# Tuning an antibody Fv against an ArsR family regulator

The target is a bacterial ArsR family transcriptional regulator.

Target sequence: MRDLVNVFKALADSMRLRILKMLEKKRMCVCELTAVLKIKQSSVSHHLKILKDAGLVNDVRDGLWIDYELAREKYNDYAPGLLKELNSWLKDDAKIVKDIKMAKKVDRKDICNS

Starting Fv, numbered sequentially along each chain: VH: QVQLVQSGAEVKKPGSSVKVSCKASGGISIFSLISWVRQAPGQGLEWMGWIFPTFGVTNYAQKFQGRVIITADESSNTAYMELNSLKSEDTAVYYCAKQEFVLDFEGSSLYPTAMAIWGQGTMVTVSS VL: DIVLTQTPLSLPVSLGDQASISCRSSQSLLDSDHNNYFHWYLQKPGQSPKLLIYKVSNRASGVPDRFSGSGSGTDFTLKISRVEAEDLGVYFCSQDDILEWTTFGAGTKLELK

Modelled complex:
Amino acid sequence: MRDLVNVFKALADSMRLRILKMLEKKRMCVCELTAVLKIKQSSVSHHLKILKDAGLVNDVRDGLWIDYELAREKYNDYAPGLLKELNSWLKDDAKIVKDIKMAKKVDRKDICNS
Amino acid sequence: QVQLVQSGAEVKKPGSSVKVSCKASGGISIFSLISWVRQAPGQGLEWMGWIFPTFGVTNYAQKFQGRVIITADESSNTAYMELNSLKSEDTAVYYCAKQEFVLDFEGSSLYPTAMAIWGQGTMVTVSS
Amino acid sequence: DIVLTQTPLSLPVSLGDQASISCRSSQSLLDSDHNNYFHWYLQKPGQSPKLLIYKVSNRASGVPDRFSGSGSGTDFTLKISRVEAEDLGVYFCSQDDILEWTTFGAGTKLELK
């Protein structure tokens, strides 16, 4: 019951939904997500912690980078099913479409070295 | 069009149990939540608990913990509320109500609706 | 636990009057993580409750614009600009704590003088 509540509470935020929709397309680090969302990096990190604690995302090490990806079926029984349902949501939402276009353009090598 | 249709009125003796059904004609989605609310004659609304039918997860009001069992049959789009060890004080109309988690277009967030859809109510009378 | 206190418990009116119903929460419902939601319901005699106002100020489908809701934090108000016969009944405020519990106020009976 607590795990299910945490998943739904994690989905009750527009920034976290935007993060999830971008991560459907590719793995992204905090810096890349920050570049698209244009909020404080500490706020992005906070959102990612909430999503990770709810079992919606995993962190994955790639050299010196920590990437995030959508969770697979290994941490909680509820998150994968809800993410599958959300896959069809917000496809035509103007903000989400813009986020996805920007996410495809950002490259950590170009923006995160400064 | 979603409608909630409940089982018919019941007359019960103290100490017995009652099981009320609630069928959702528009179906139950992964985001659907069914709540049970009762109303004693001349009194206000009292929340009893809810079920998330797809997940089989329940939460009960403390007053009813140990006496209420809420279940669902997703294949028939039906939720059930069973109240055990009935007393005369349990005489009431029992309602089911449906809530849904939906996307708020402006906020782009998932939030629960209010109880927009209510069943017709089931009168349960507990008397000797 | 959150307690909702409605005032008045009975509100006698003449048709055409303005009416105002108050609901006070024992705890603030302002929440940056969107965990609490405030609503109003109307129950007419012999009927199930019907959603009237959701999320403080949004009218449900089919609810006339003479109904308005306002408030934040602990204090919430439902106003009816001109009472009609169809508006008579019992008004309940409620709060939902997302996936935890629901609380109802005791009700306010809107009735003819």

All structures and shifts in binding described here come from computation, not from measurement.

## VH F31L

This mutant is predicted to bind about as well as the starting Fv, which remains the best design so far. In CDR-H1, VH F31 lies against the target's F8, L82, E85 and W89. The smaller leucine gives up L82 and E85 but keeps the aromatics F8 and W89, which may be the contacts that matter.

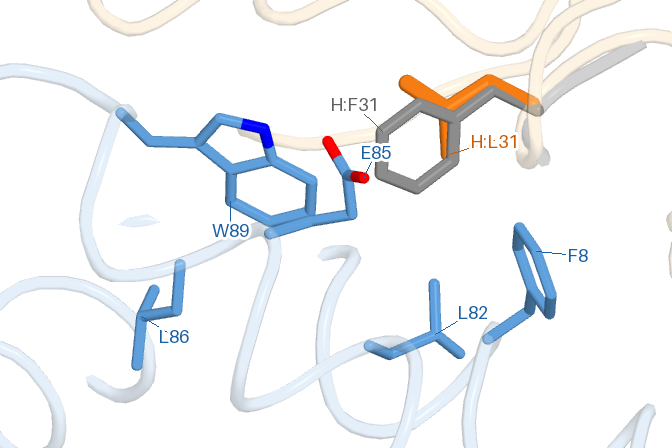
VH F31L near F8, L82, E85 and W89, with the old side chain gray, the new one orange and target residues blue. In every panel, a dashed line is a polar contact in that particular model; the text goes by what most predictions agree on, which may be fewer bonds.

## VH I30P, VL N35L and VL I98S

Predicted binding is worse with these three. VH I30 originally rests on target L82 and E85, while VL N35 and I98 both meet target K9. Proline restricts the backbone and serine removes nonpolar surface, but the mutant cannot be placed reliably on the target, so the cause stays open.

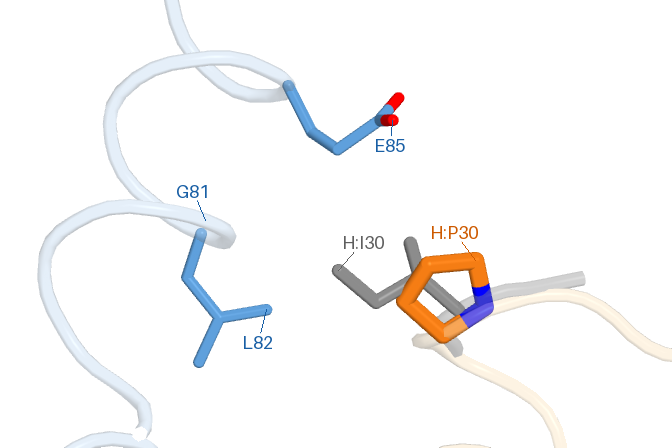
VH I30P beside target G81, L82 and E85.

## VH F105P

The proline mutant is predicted to bind worse, and its position on the target is uncertain. VH F105 has no consistent target contact, so lost packing is no explanation. Proline may instead disturb the shape of CDR-H3, which carries several contacting residues.

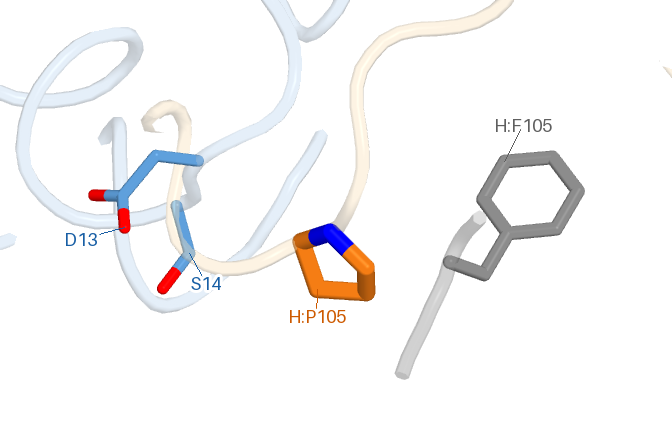
VH F105P overlaid on the earlier pose, with target D13 and S14.

## VH T58I, VH L110N and VL L99P

This combination is also expected to bind worse, with no dependable model of the complex. VH T58 only grazes target M1. VH L110, however, nestles against target F8, L11 and W89, with a backbone hydrogen bond to L11, and VL L99 covers target V5 and F8. Replacing either leucine plausibly costs hydrophobic packing.

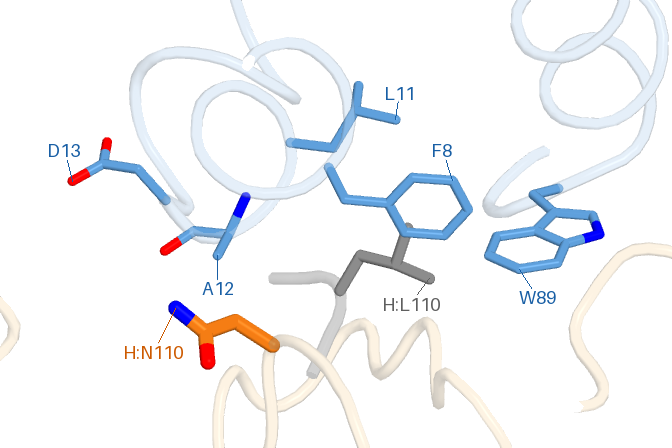
VH L110N overlaid on the earlier pose, near target F8, L11 and W89.

## VH I30E, VH S108N and VL L99I

The prediction is again for worse binding, without a trustworthy pose. Glutamate at VH 30 could be repelled by target E85, and isoleucine at VL 99 branches nearer the backbone, which might alter the fit against target V5 and F8. VH S108 originally just brushes target D13, S14 and L17. No single change can be blamed.

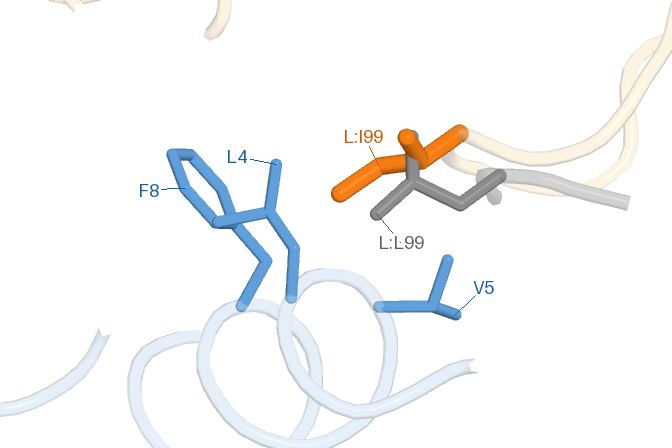
VL L99I near target L4, V5 and F8.

## VH L103V

Valine leaves predicted binding essentially unchanged and is not kept. Like the leucine, it sits against target W89 and L90, so a shorter hydrophobic side chain seems sufficient at this CDR-H3 position.

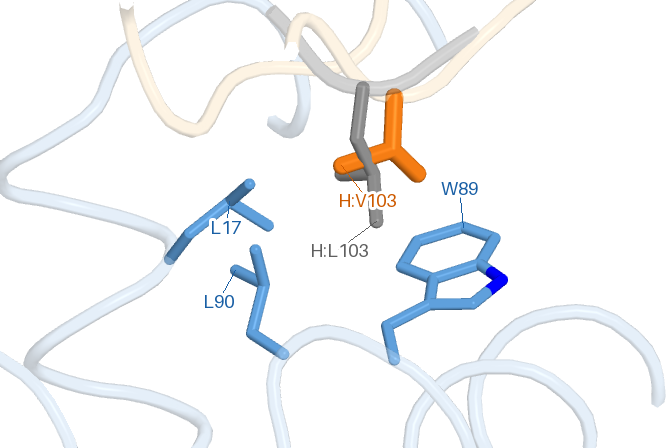
VH L103V with target L17, W89 and L90.

## VH N59M, VH S109K and VL L99K

These changes are predicted to bind worse, and the mutant's placement is unresolved. VH N59 hardly reaches target M1, whereas VH S109 lies against target A12 and D13. Lysine at VL 99 would bring a charge to the nonpolar V5 and F8 of the target, a likely but unproven liability.

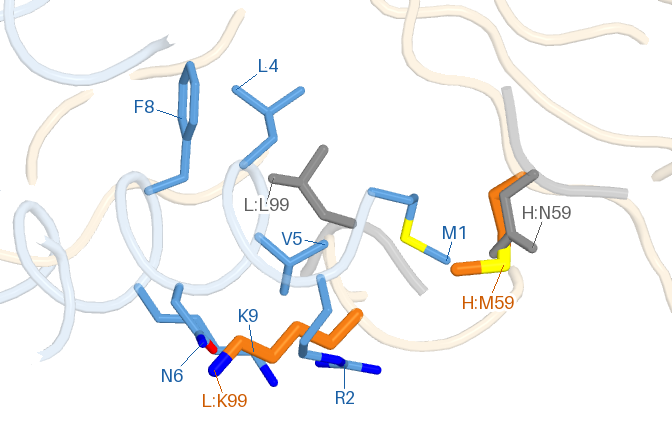
VL L99K and VH N59M overlaid on the earlier pose, near target M1, V5, F8 and K9.

## VH F31L, VH F55Y and VL I98W

This mutant is predicted to bind better and becomes the best design so far. In CDR-H2, VH Y55 keeps the phenylalanine's contacts with target L4 and Y78, loses F8 and L82, and gains a hydrogen bond to the Y78 backbone. In CDR-L3, where VL I98 reached only target K9, the broad tryptophan ring spans V5, F8, K9 and A12, while neighboring VL L99 loosens its hold on V5 and F8.

VH L31 again retains target F8 and W89. Since that change was neutral alone, the gain probably comes from the tyrosine, the tryptophan or both.

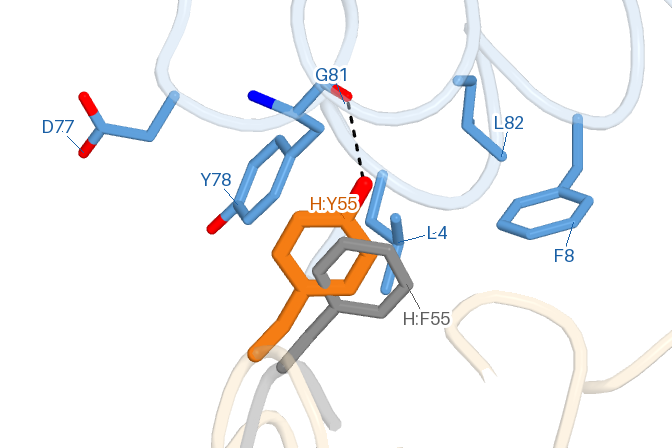
VH F55Y among target L4, F8, Y78 and L82.

## VH F52Y, VH Y55F and VH S108R

Against the new best design, this set is predicted to bind worse. VH Y52 meets target L4 and F8 just as phenylalanine did. Restoring VH F55 removes the hydrogen bond to target Y78, and VH R108 reaches target S14 but puts a positive charge near K95. Either the missing bond or the repulsion could account for the decline.

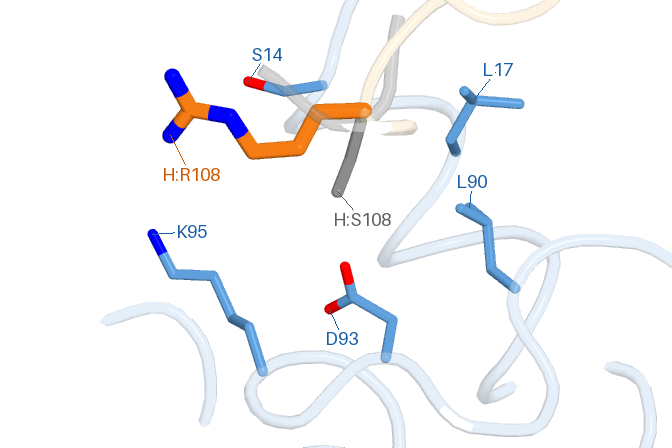
VH S108R near target S14, L17 and K95.

## VH S108I

Here the model shows no real difference in binding, so serine stays. Isoleucine turns glancing contacts into packing against target L17, L90 and K95. The extra contact looks chemically reasonable but does not translate into a gain.

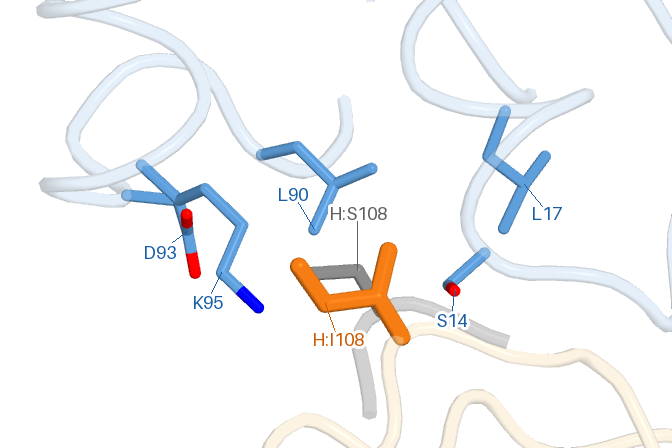
VH S108I with target L17, L90 and K95.

## VH V57P, VH G107Y and VL D33E

Worse binding is predicted for this trio. VH P57 preserves the valine's contacts with target M1, L4 and Y78, VH Y107 just reaches target S14, and VL E33 loses the aspartate's faint contact with target A12. These small differences explain little, though adding a proline or removing a glycine could strain a loop.

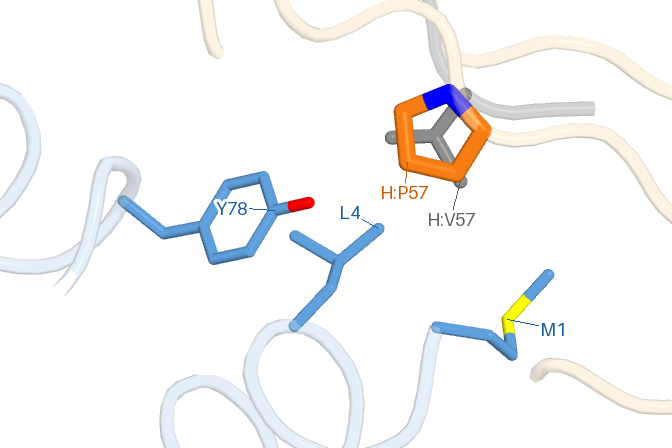
VH V57P against target M1, L4 and Y78.

## VH L31N, VH L110Q and VL L99Q

This mutant is predicted to bind far worse, and no convincing pose emerges. All three leucines become polar amides. VH L31 and L110 both covered target F8 and W89, while VL L99 was only skimming target V5. Stripping hydrophobic cover from those aromatics is the likeliest cause, although the changes cannot be separated.

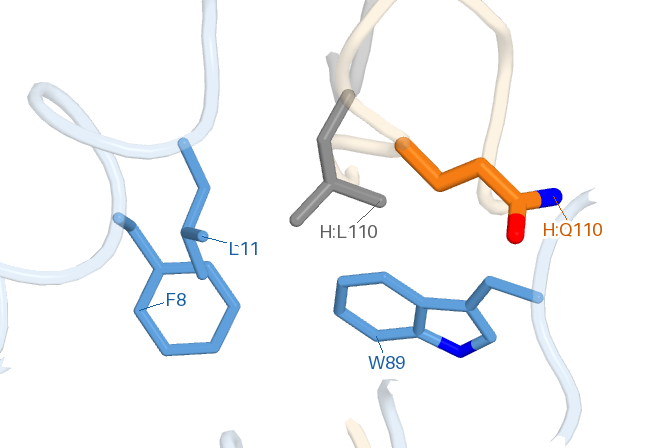
VH L110Q overlaid on the earlier pose, with target F8, L11 and W89.

## VH L103V, VH F105S and VH G107S

Together these CDR-H3 changes are predicted to bind better, and all three go into the best design so far. VH V103 keeps target W89 and L90 and adds L17, and VL L99 settles back onto target V5. VH S105, like the phenylalanine, only brushes target D93, and VH S107 lightly meets target S14.

The contacts say little about why this helps. VH L103V was neutral alone in the starting Fv, so the serines may act through loop shape, or the three may work jointly.

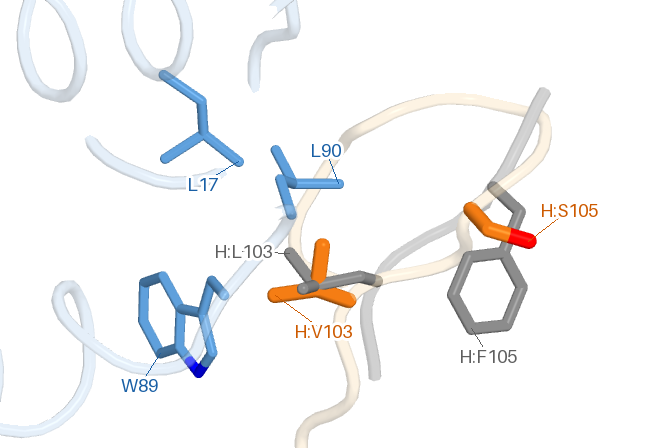
VH L103V and F105S, with target L17, W89 and L90.

## VH S108I in the revised CDR-H3

This time isoleucine is predicted to bind better, and it is carried forward. Where serine lay against target L90, VH I108 contacts S14, L17 and K95 and forms a backbone-to-backbone hydrogen bond with S14. VH Y55 also regains target F8, while VH S109 lets go of D13.

The same change was neutral earlier, when that hydrogen bond was absent. The intervening CDR-H3 changes may position the loop so that isoleucine can pay off.

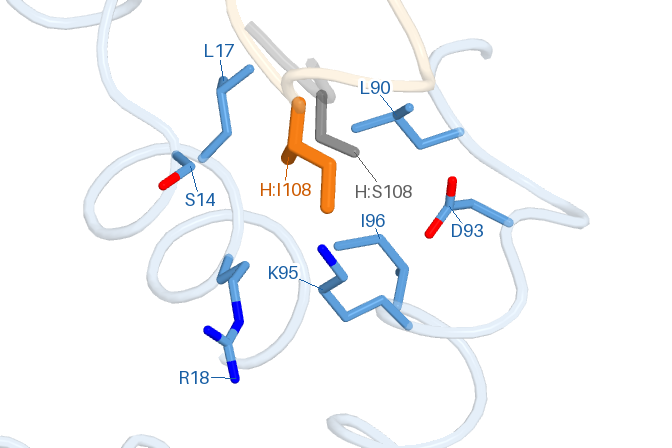
VH S108I among target S14, L17, L90 and K95.

## VH F52M, VH V103M and VH S109D

The mutant is predicted to bind worse and is set aside. Both methionines keep their predecessors' contacts, and VH M103 also reaches target L17. VH D109, though, loses the serine's hydrogen bond to the target A12 backbone, and the backbone bonds from VH I108 to target S14 and VH L110 to target L11 vanish too. An aspartate ill suited to a backbone carbonyl could unseat this stretch, but the methionines may contribute.

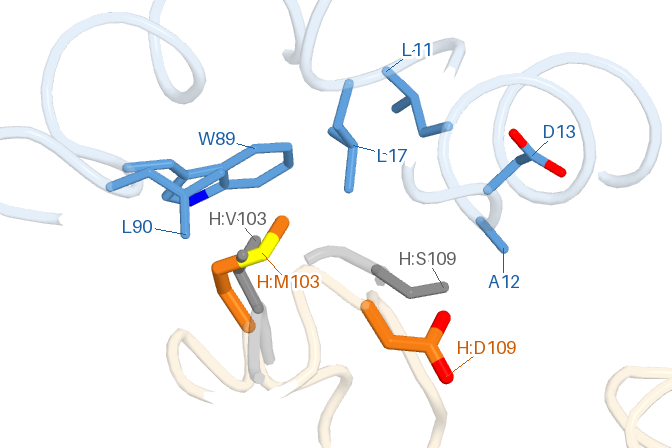
VH V103M and S109D near target L11, A12, L17 and W89.

## What the target wants

The best design overall carries VH F31L, F55Y, L103V, F105S, G107S and S108I, plus VL I98W. It is predicted to bind far better than the start, with a confidently modelled interface.

Final sequence: VH: QVQLVQSGAEVKKPGSSVKVSCKASGGISILSLISWVRQAPGQGLEWMGWIFPTYGVTNYAQKFQGRVIITADESSNTAYMELNSLKSEDTAVYYCAKQEFVVDSESISLYPTAMAIWGQGTMVTVSS VL: DIVLTQTPLSLPVSLGDQASISCRSSQSLLDSDHNNYFHWYLQKPGQSPKLLIYKVSNRASGVPDRFSGSGSGTDFTLKISRVEAEDLGVYFCSQDDWLEWTTFGAGTKLELK

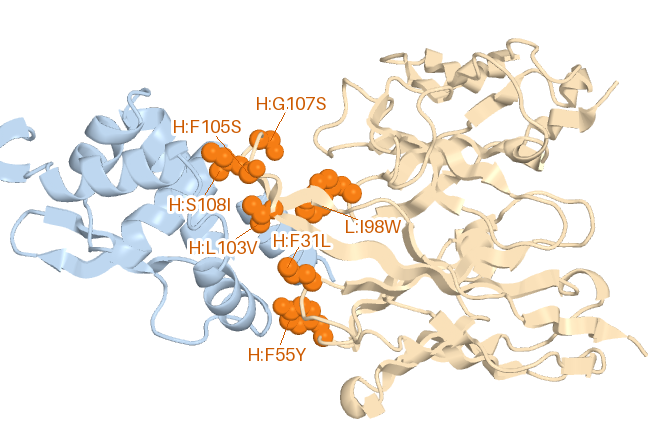
The final complex, with the target pale blue, the Fv pale orange and side chains that differ from the start as orange spheres.

The predictions favor hydrophobic cover around target F8 and W89. VH L31 and L110 touch both, VH F52 and F101 and VL W98 and L99 converge on F8, and VH V103 covers W89 and L90. At VH 31 and 103, modest aliphatic side chains suffice. Nearby, VH V57 and Y55 hold target L4 and Y78, with the tyrosine adding a hydrogen bond.

They also favor a CDR-H3 that hydrogen-bonds to the target backbone at L11, A12 and S14, through VH L110, S109 and I108 respectively. Isoleucine at VH 108 helps only in the loop already carrying V103, S105 and S107.

The models argue against proline at VH 105. More tentatively, since these came in combinations, they disfavor other loop prolines, polar replacements for VH L31, VH L110 or VL L99, and charges at VH 30, 108 or 109.